# Mutating a nanobody against a LAGLIDADG homing endonuclease domain protein

The target was a homing endonuclease LAGLIDADG domain-containing protein from Bacillales, possibly just one domain of it, and the binder was a nanobody (VHH) of 119 residues.

Target sequence: MIDFISDFLSGGVGFSTGVLDTRKIDSNIRLLRKKEWFKKIYENNQYYSLLIGNREVRAYLQSNFRVKRMIRNEKSQAKFLLLLNKKLKI

Starting design: QVQLQESGGGLVQAGGSLRLSCAASGYKGFFLVTAWYRQAPGKEREFVAAITFVGRINYADSVKGRFTISRDNAKNTVYLQMNSLKPEDTAVYYCAASLIFSLSGPYYWGQGTQVTVSS

Backbone model:
Amino acid sequence: MIDFISDFLSGGVGFSTGVLDTRKIDSNIRLLRKKEWFKKIYENNQYYSLLIGNREVRAYLQSNFRVKRMIRNEKSQAKFLLLLNKKLKI
Amino acid sequence: QVQLQESGGGLVQAGGSLRLSCAASGYKGFFLVTAWYRQAPGKEREFVAAITFVGRINYADSVKGRFTISRDNAKNTVYLQMNSLKPEDTAVYYCAASLIFSLSGPYYWGQGTQVTVSS
């Protein structure tokens, strides 16, 4: 058990394997889709592919705190777009 | 390679209107900022208008109420509608776009399009 926790210190969750909560992520995406800036992202085929298939992007959207900030805060919205743009180049 | 191409410039009489277009190619994502600048002979390049990817808009005081910036994301094109043109609006108009969230650049630049307003 303790060795399992030490494996996550480099950026994972503390004591569980990194299984994404797909229901929470999809619920957060549904919430974000109500905003025009995010709707434009969702309707773009390249970004849509990242939203449904990229593990790092989906992990980012699992945080209710980040999603709540993204709803109103332009710098948080820009940070998310920068993440997406970085993945387009990979 | 990111490329920006302006169009829609020309000669117009004072009080007239022009619509400039800036088409982007060679980049599949959204720019964080797209802006119009202008440069008259013998003067420094000056800010005209900017639009962010969320749609927040800024105008230079000299063009407020007369110019309108807009974006068509499907065509990856930004427009500048210029109404009530004055001779002092005469300049080369440049489209600029940034991959970072900064109004001061760095920018990719278009070649420019000439706007001449005669009295």

Residues are numbered sequentially along each chain, not by an antibody scheme. All structures and outcomes came from comparing computed models, and none was measured.

The starting design sat on a mostly helical surface. In the binder's first recognition loop, CDR1, F30 lay against target K40, I41, Y47 and L81, while Y27, K28 and L32 made contacts nearby. In CDR2, F53 and V54 met target W37, and T52 and R56 made polar contacts with target E74. From CDR3, F101 rested on target E74 and A78.

## 1. F30H

Binder F30 touched target K40, I41, Y47 and L81, and its backbone hydrogen-bonded to Y47 and N85. With histidine here, the complex was predicted to be looser than with the starting design.

The mutant could not be placed reliably on the target. Histidine is smaller and more polar than phenylalanine, and probably suited this largely hydrophobic patch less well.

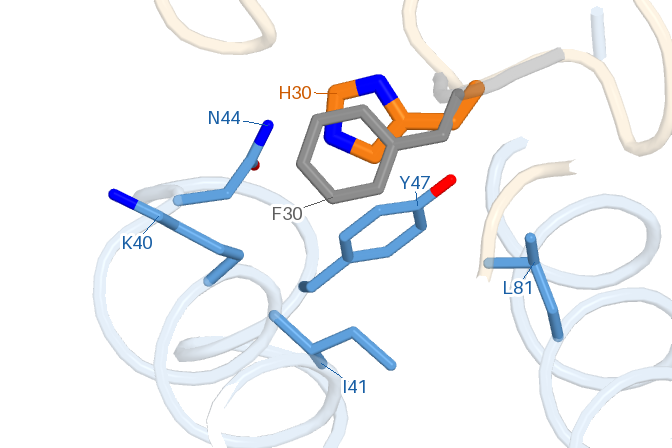
F30H beside target K40, I41, N44, Y47 and L81, with the old side chain in gray, the new one in orange and target residues in blue. The close-ups each come from a single predicted structure, whose polar contacts are dashed; the text counts only contacts that most of the models share.

## 2. R56Y

In CDR2, R56 lay against target E74 and formed a salt bridge with it. The modelled interaction of the R56Y mutant lost strength against the starting design.

Its binding position was uncertain. Tyrosine removed the charge, and its rigid ring may have been unable to bring a polar group to the glutamate.

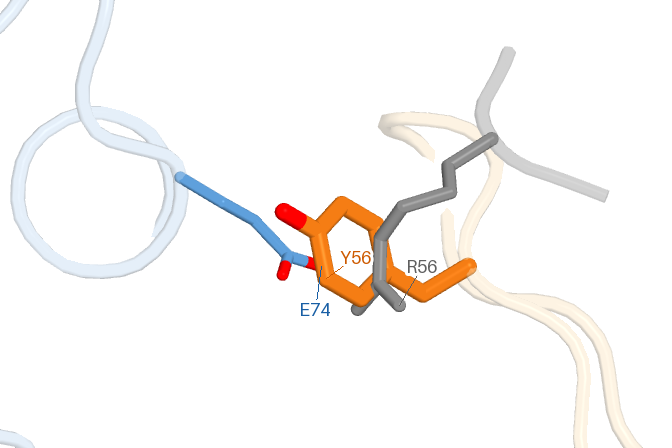
R56Y beside target E74.

## 3. V54L

Binder V54, also in CDR2, touched target W37, E74 and Q77. The thing to know about V54L is that it strengthened the predicted interaction, making this mutant the best design so far.

Leucine kept W37 and E74 and reached L81 in place of Q77. Binder F53 gained contact with target K40, and the backbones of binder K28 and L99 gained hydrogen bonds to target N44 and N85, respectively. Some contacts disappeared, including the hydrogen bond from binder T52 to target E74. The longer side chain plausibly filled the space between the helices better.

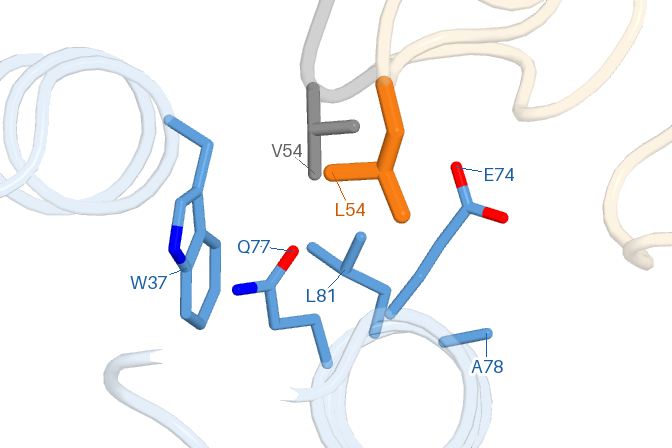
V54L among target W37, E74, Q77, A78 and L81.

## 4. G29M

G29 in CDR1 only grazed target N44, Y47 and L88. The predicted effect of G29M on binding was strongly detrimental relative to the V54L design.

No dependable arrangement of the complex emerged. Glycine takes little room and permits unusual backbone angles, and the loop may have needed either property.

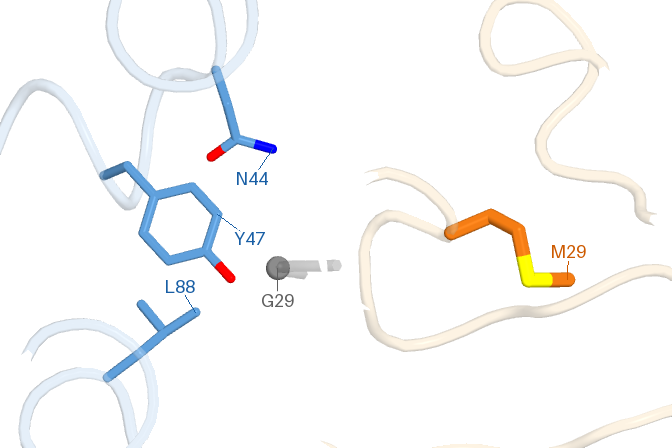
G29M, laid onto the earlier design's pose, with target N44, Y47 and L88.

## 5. L32F

Binder L32, in CDR1, rested on target L81. The complex bearing L32F was predicted to be much looser than with the best design so far.

The model left the mutant's placement unresolved. Phenylalanine is hydrophobic too, so the likelier difficulty was fitting its broad ring against the helix.

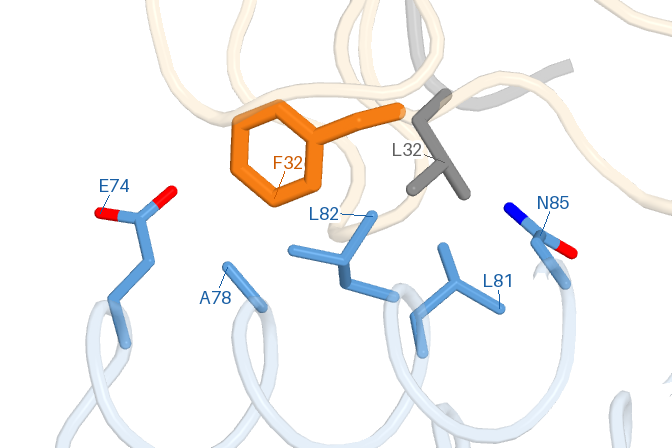
L32F with target E74, A78, L81, L82 and N85.

## 6. K28L

K28 in CDR1 leaned on target Q46, and its backbone hydrogen-bonded to target N44. The computed interaction of the K28L mutant lost a great deal of strength against the best design so far.

There was no trustworthy structure from which to read new contacts. A flexible, charged lysine probably suited these polar neighbors better than a branched hydrocarbon did.

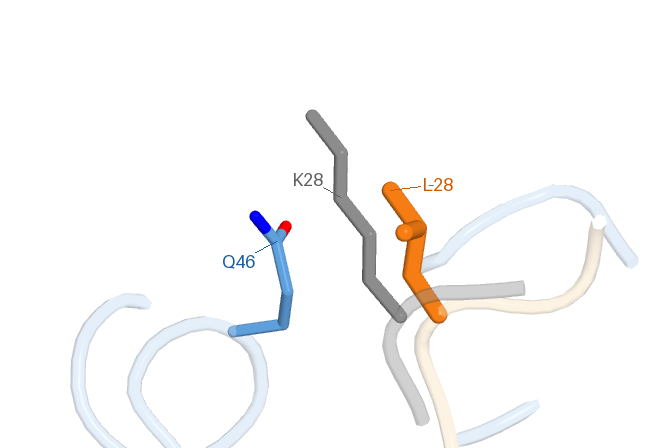
K28L beside target Q46.

## 7. G29Y

This mutation put an aromatic ring at binder G29, which had only brushed target N44, Y47 and L88. G29Y greatly weakened the predicted interaction compared with the best design so far.

The binder found no convincing position. As with methionine, the side chain may have crowded the site or altered the turn leading into binder F30.

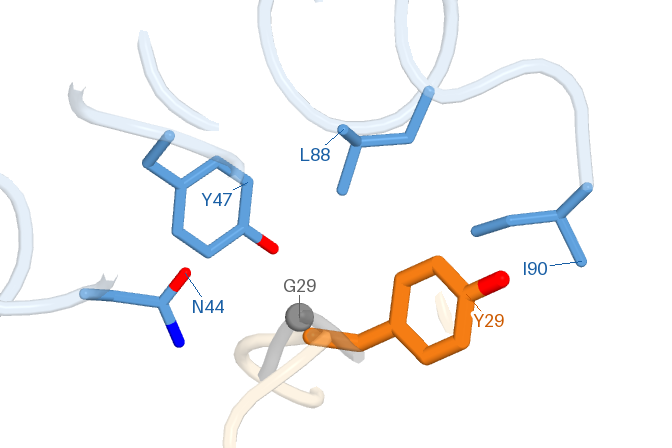
G29Y with target N44, Y47, L88 and I90.

## 8. G29W

Tryptophan, the largest residue, replaced the same glycine near target N44, Y47 and L88. Its computed effect on binding was strongly detrimental against the best design so far.

Placement was again uncertain. Flexible and aromatic replacements had fared alike, suggesting a need for little bulk or for glycine's backbone freedom. No small replacement was tried to separate these explanations.

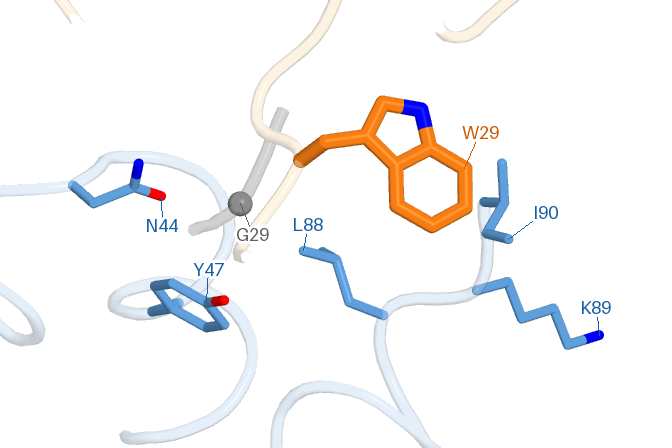
G29W, laid onto the earlier design's pose, with target N44, Y47, L88, K89 and I90.

## 9. I100T

In CDR3, I100 touched target L82. The complex bearing I100T was predicted to be tighter than with V54L alone, so the best design so far now carried both mutations.

Threonine touched the same leucine, and the contacts did not explain the gain. A smaller, more polar side chain may simply have been easier to accommodate there.

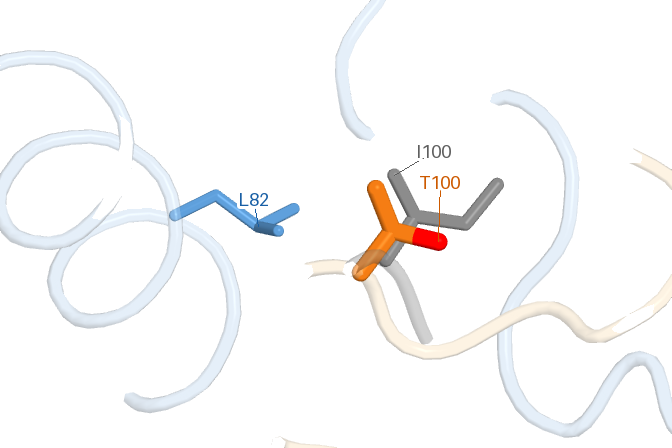
I100T beside target L82, with the old binder laid onto the new pose.

## 10. L32I

Binder L32, lying against target L81, was exchanged for its isomer isoleucine. The modelled interaction of this mutant was far weaker than that of the best design so far.

The model could not seat it with confidence. Isoleucine branches closer to the backbone than leucine does. Together with L32F, this suggested that shape mattered here and that hydrophobicity alone was insufficient.

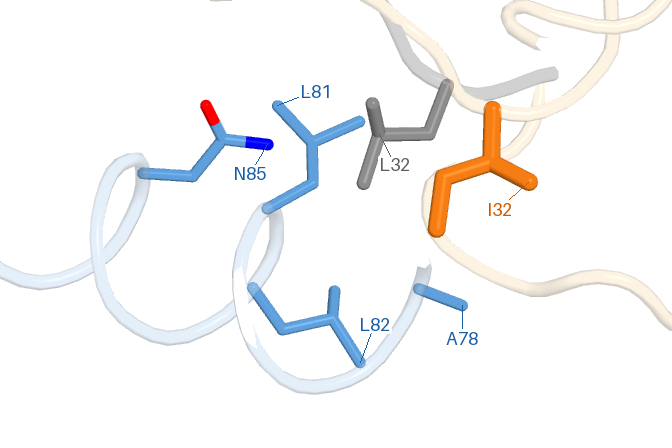
L32I with target A78, L81, L82 and N85.

## 11. L54I

In the best design so far, binder L54 contacted target W37, E74, Q77, A78 and L81. Changing it to isoleucine sharply weakened the predicted interaction.

Isoleucine retained only W37 and E74. Binder F30 and L32 picked up target L81 and A78, respectively, but F30 lost target N44, F53 lost target K40, and L99 lost its backbone hydrogen bond to target N85. Branching near the backbone probably kept isoleucine from reaching as far across the helix.

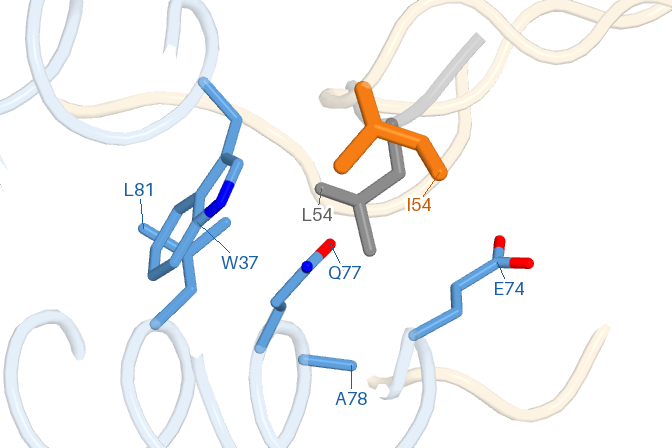
L54I among target W37, E74, Q77, A78 and L81.

## 12. F53I

F53 in CDR2 spanned target W37, K40, I41 and L81. The effect of F53I on predicted binding was highly detrimental compared with the best design so far.

Isoleucine only skimmed K40 and L81, and a new contact between binder N73 and target K40 did not compensate. The aromatic ring had likely supplied the reach and flat surface needed to bridge the helices.

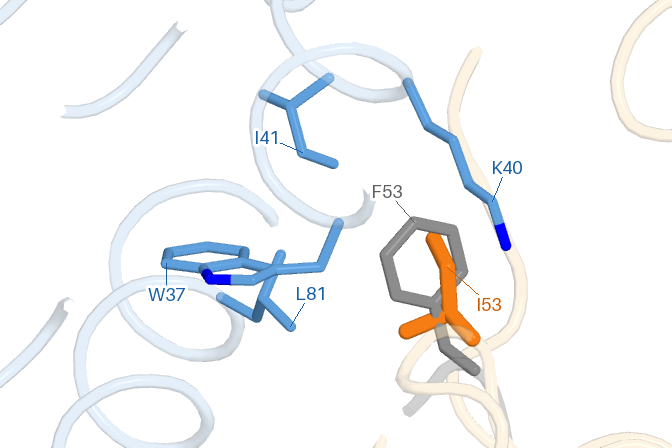
F53I with target W37, K40, I41 and L81.

## 13. N58F

N58 in CDR2 had no consistent contact with the target. The complex bearing N58F was predicted to be about as tight as with the best design so far, and the mutation was not kept.

Phenylalanine made no lasting contact either. The added hydrophobic surface presumably had no partner to settle against.

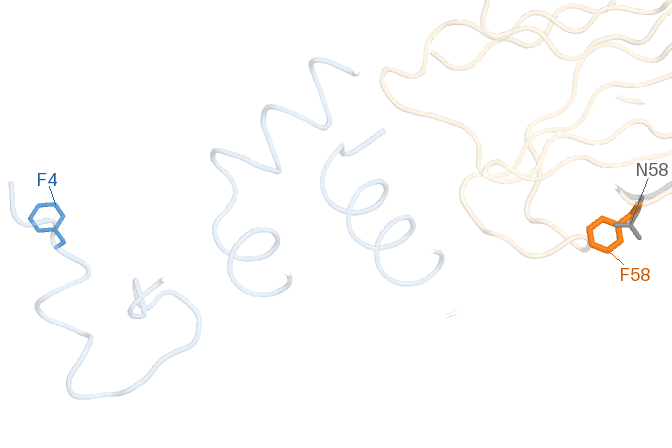
N58F with target F4.

## 14. L54V

This mutation restored the starting valine while keeping T100, replacing the leucine that touched target W37, E74, Q77, A78 and L81. The predicted interaction lost much of its strength against the best design so far.

The binder shifted, and valine reached neither A78 nor L81. Binder F30 gained target L81, but both it and K28 lost target N44, and F53 lost target K40. As with isoleucine, an early branch seemed a poor substitute for leucine's reach.

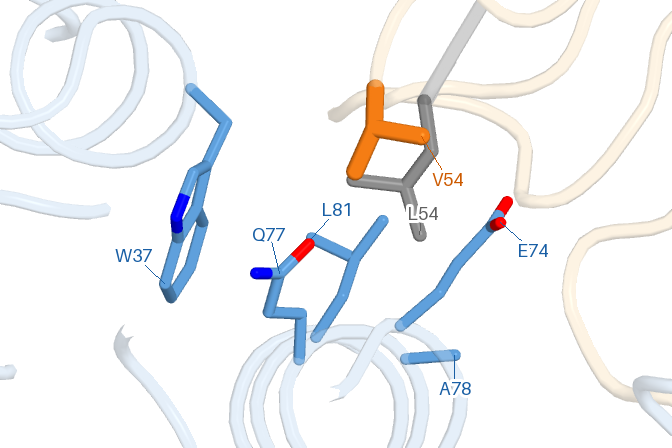
L54V among target W37, E74, Q77, A78 and L81.

## 15. L103Q

L103 in CDR3 made no persistent contact with the target. The thing to know about L103Q is that it greatly weakened the computed interaction relative to the best design so far.

Glutamine had no regular target partner either, and binder Y27 lost its contact with target L88. These contacts hardly explained so large an effect. The leucine may have supported the binder's own loop structure.

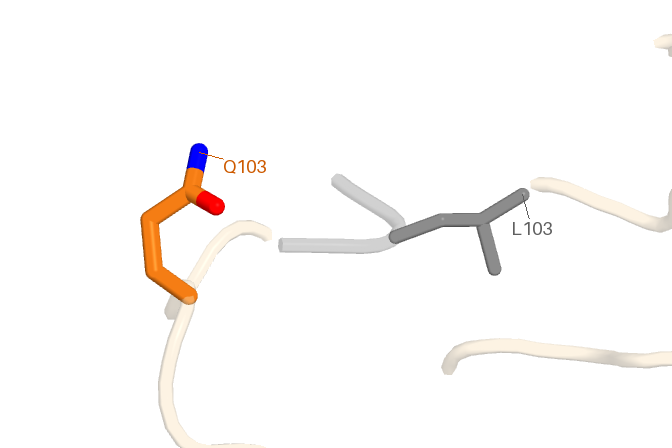
L103Q, with the old binder laid onto the new pose and no target residue close enough to draw.

## 16. R56N

Binder R56 still lay against target E74 and formed a salt bridge with it. The predicted effect of R56N on binding was roughly neutral, and the best design so far kept arginine.

Asparagine hydrogen-bonded to E74 instead. Read alongside R56Y, this suggested that the charge was dispensable as long as a polar group could sit comfortably by the glutamate.

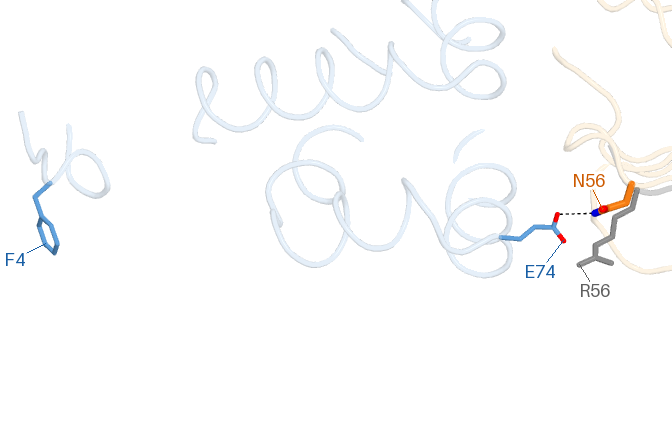
R56N with target F4 and E74.

## 17. Y27F

Y27 in CDR1 hydrogen-bonded to target N85 and lay against target L88 and I90. The complex bearing Y27F was predicted to be tighter than with the best design so far, and the mutation was kept.

Phenylalanine gave up the hydrogen bond but stayed against L88 and I90. The hydroxyl may have cost more to remove from water than its bond repaid, leaving a plain ring better suited to these hydrophobic loop residues.

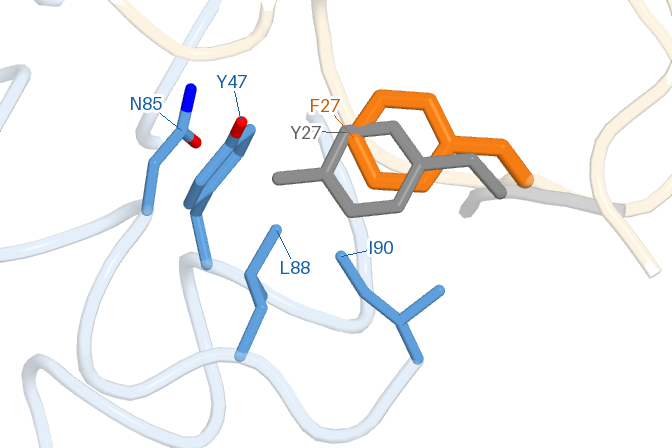
Y27F with target Y47, N85, L88 and I90.

## The final design and what this target wants

The best design overall combined Y27F, V54L and I100T. It was predicted to bind far better than the start, with a confidently modelled interface.

Final design: QVQLQESGGGLVQAGGSLRLSCAASGFKGFFLVTAWYRQAPGKEREFVAAITFLGRINYADSVKGRFTISRDNAKNTVYLQMNSLKPEDTAVYYCAASLTFSLSGPYYWGQGTQVTVSS

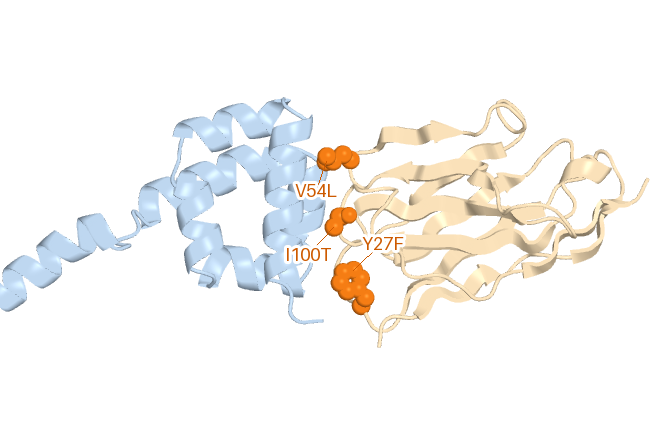
The whole final complex, with the target in pale blue, the binder in pale orange and the side chains changed by Y27F, V54L and I100T as orange spheres.

The predictions favor a closely fitted hydrophobic center over the target helices bearing W37, I41, Y47, A78 and L81. On the binder, that means phenylalanine at 30 and 53 and leucine at 32 and 54. Around this center, they favor phenylalanine at 27 against target L88 and I90, lysine at 28 beside target Q46, threonine at 100 against target L82, and arginine or asparagine at 56 facing target E74. Binder F101 and the backbone of L99 also contacted the target in the final model, although neither position was varied.

The predictions argue against bulky replacements for binder G29, histidine at 30, leucine at 28 and tyrosine at 56. They also disfavor swaps that look conservative: isoleucine at 32, 53 or 54, phenylalanine at 32 and valine at 54. Finally, they favor keeping binder L103, even though it made no consistent contact with the target.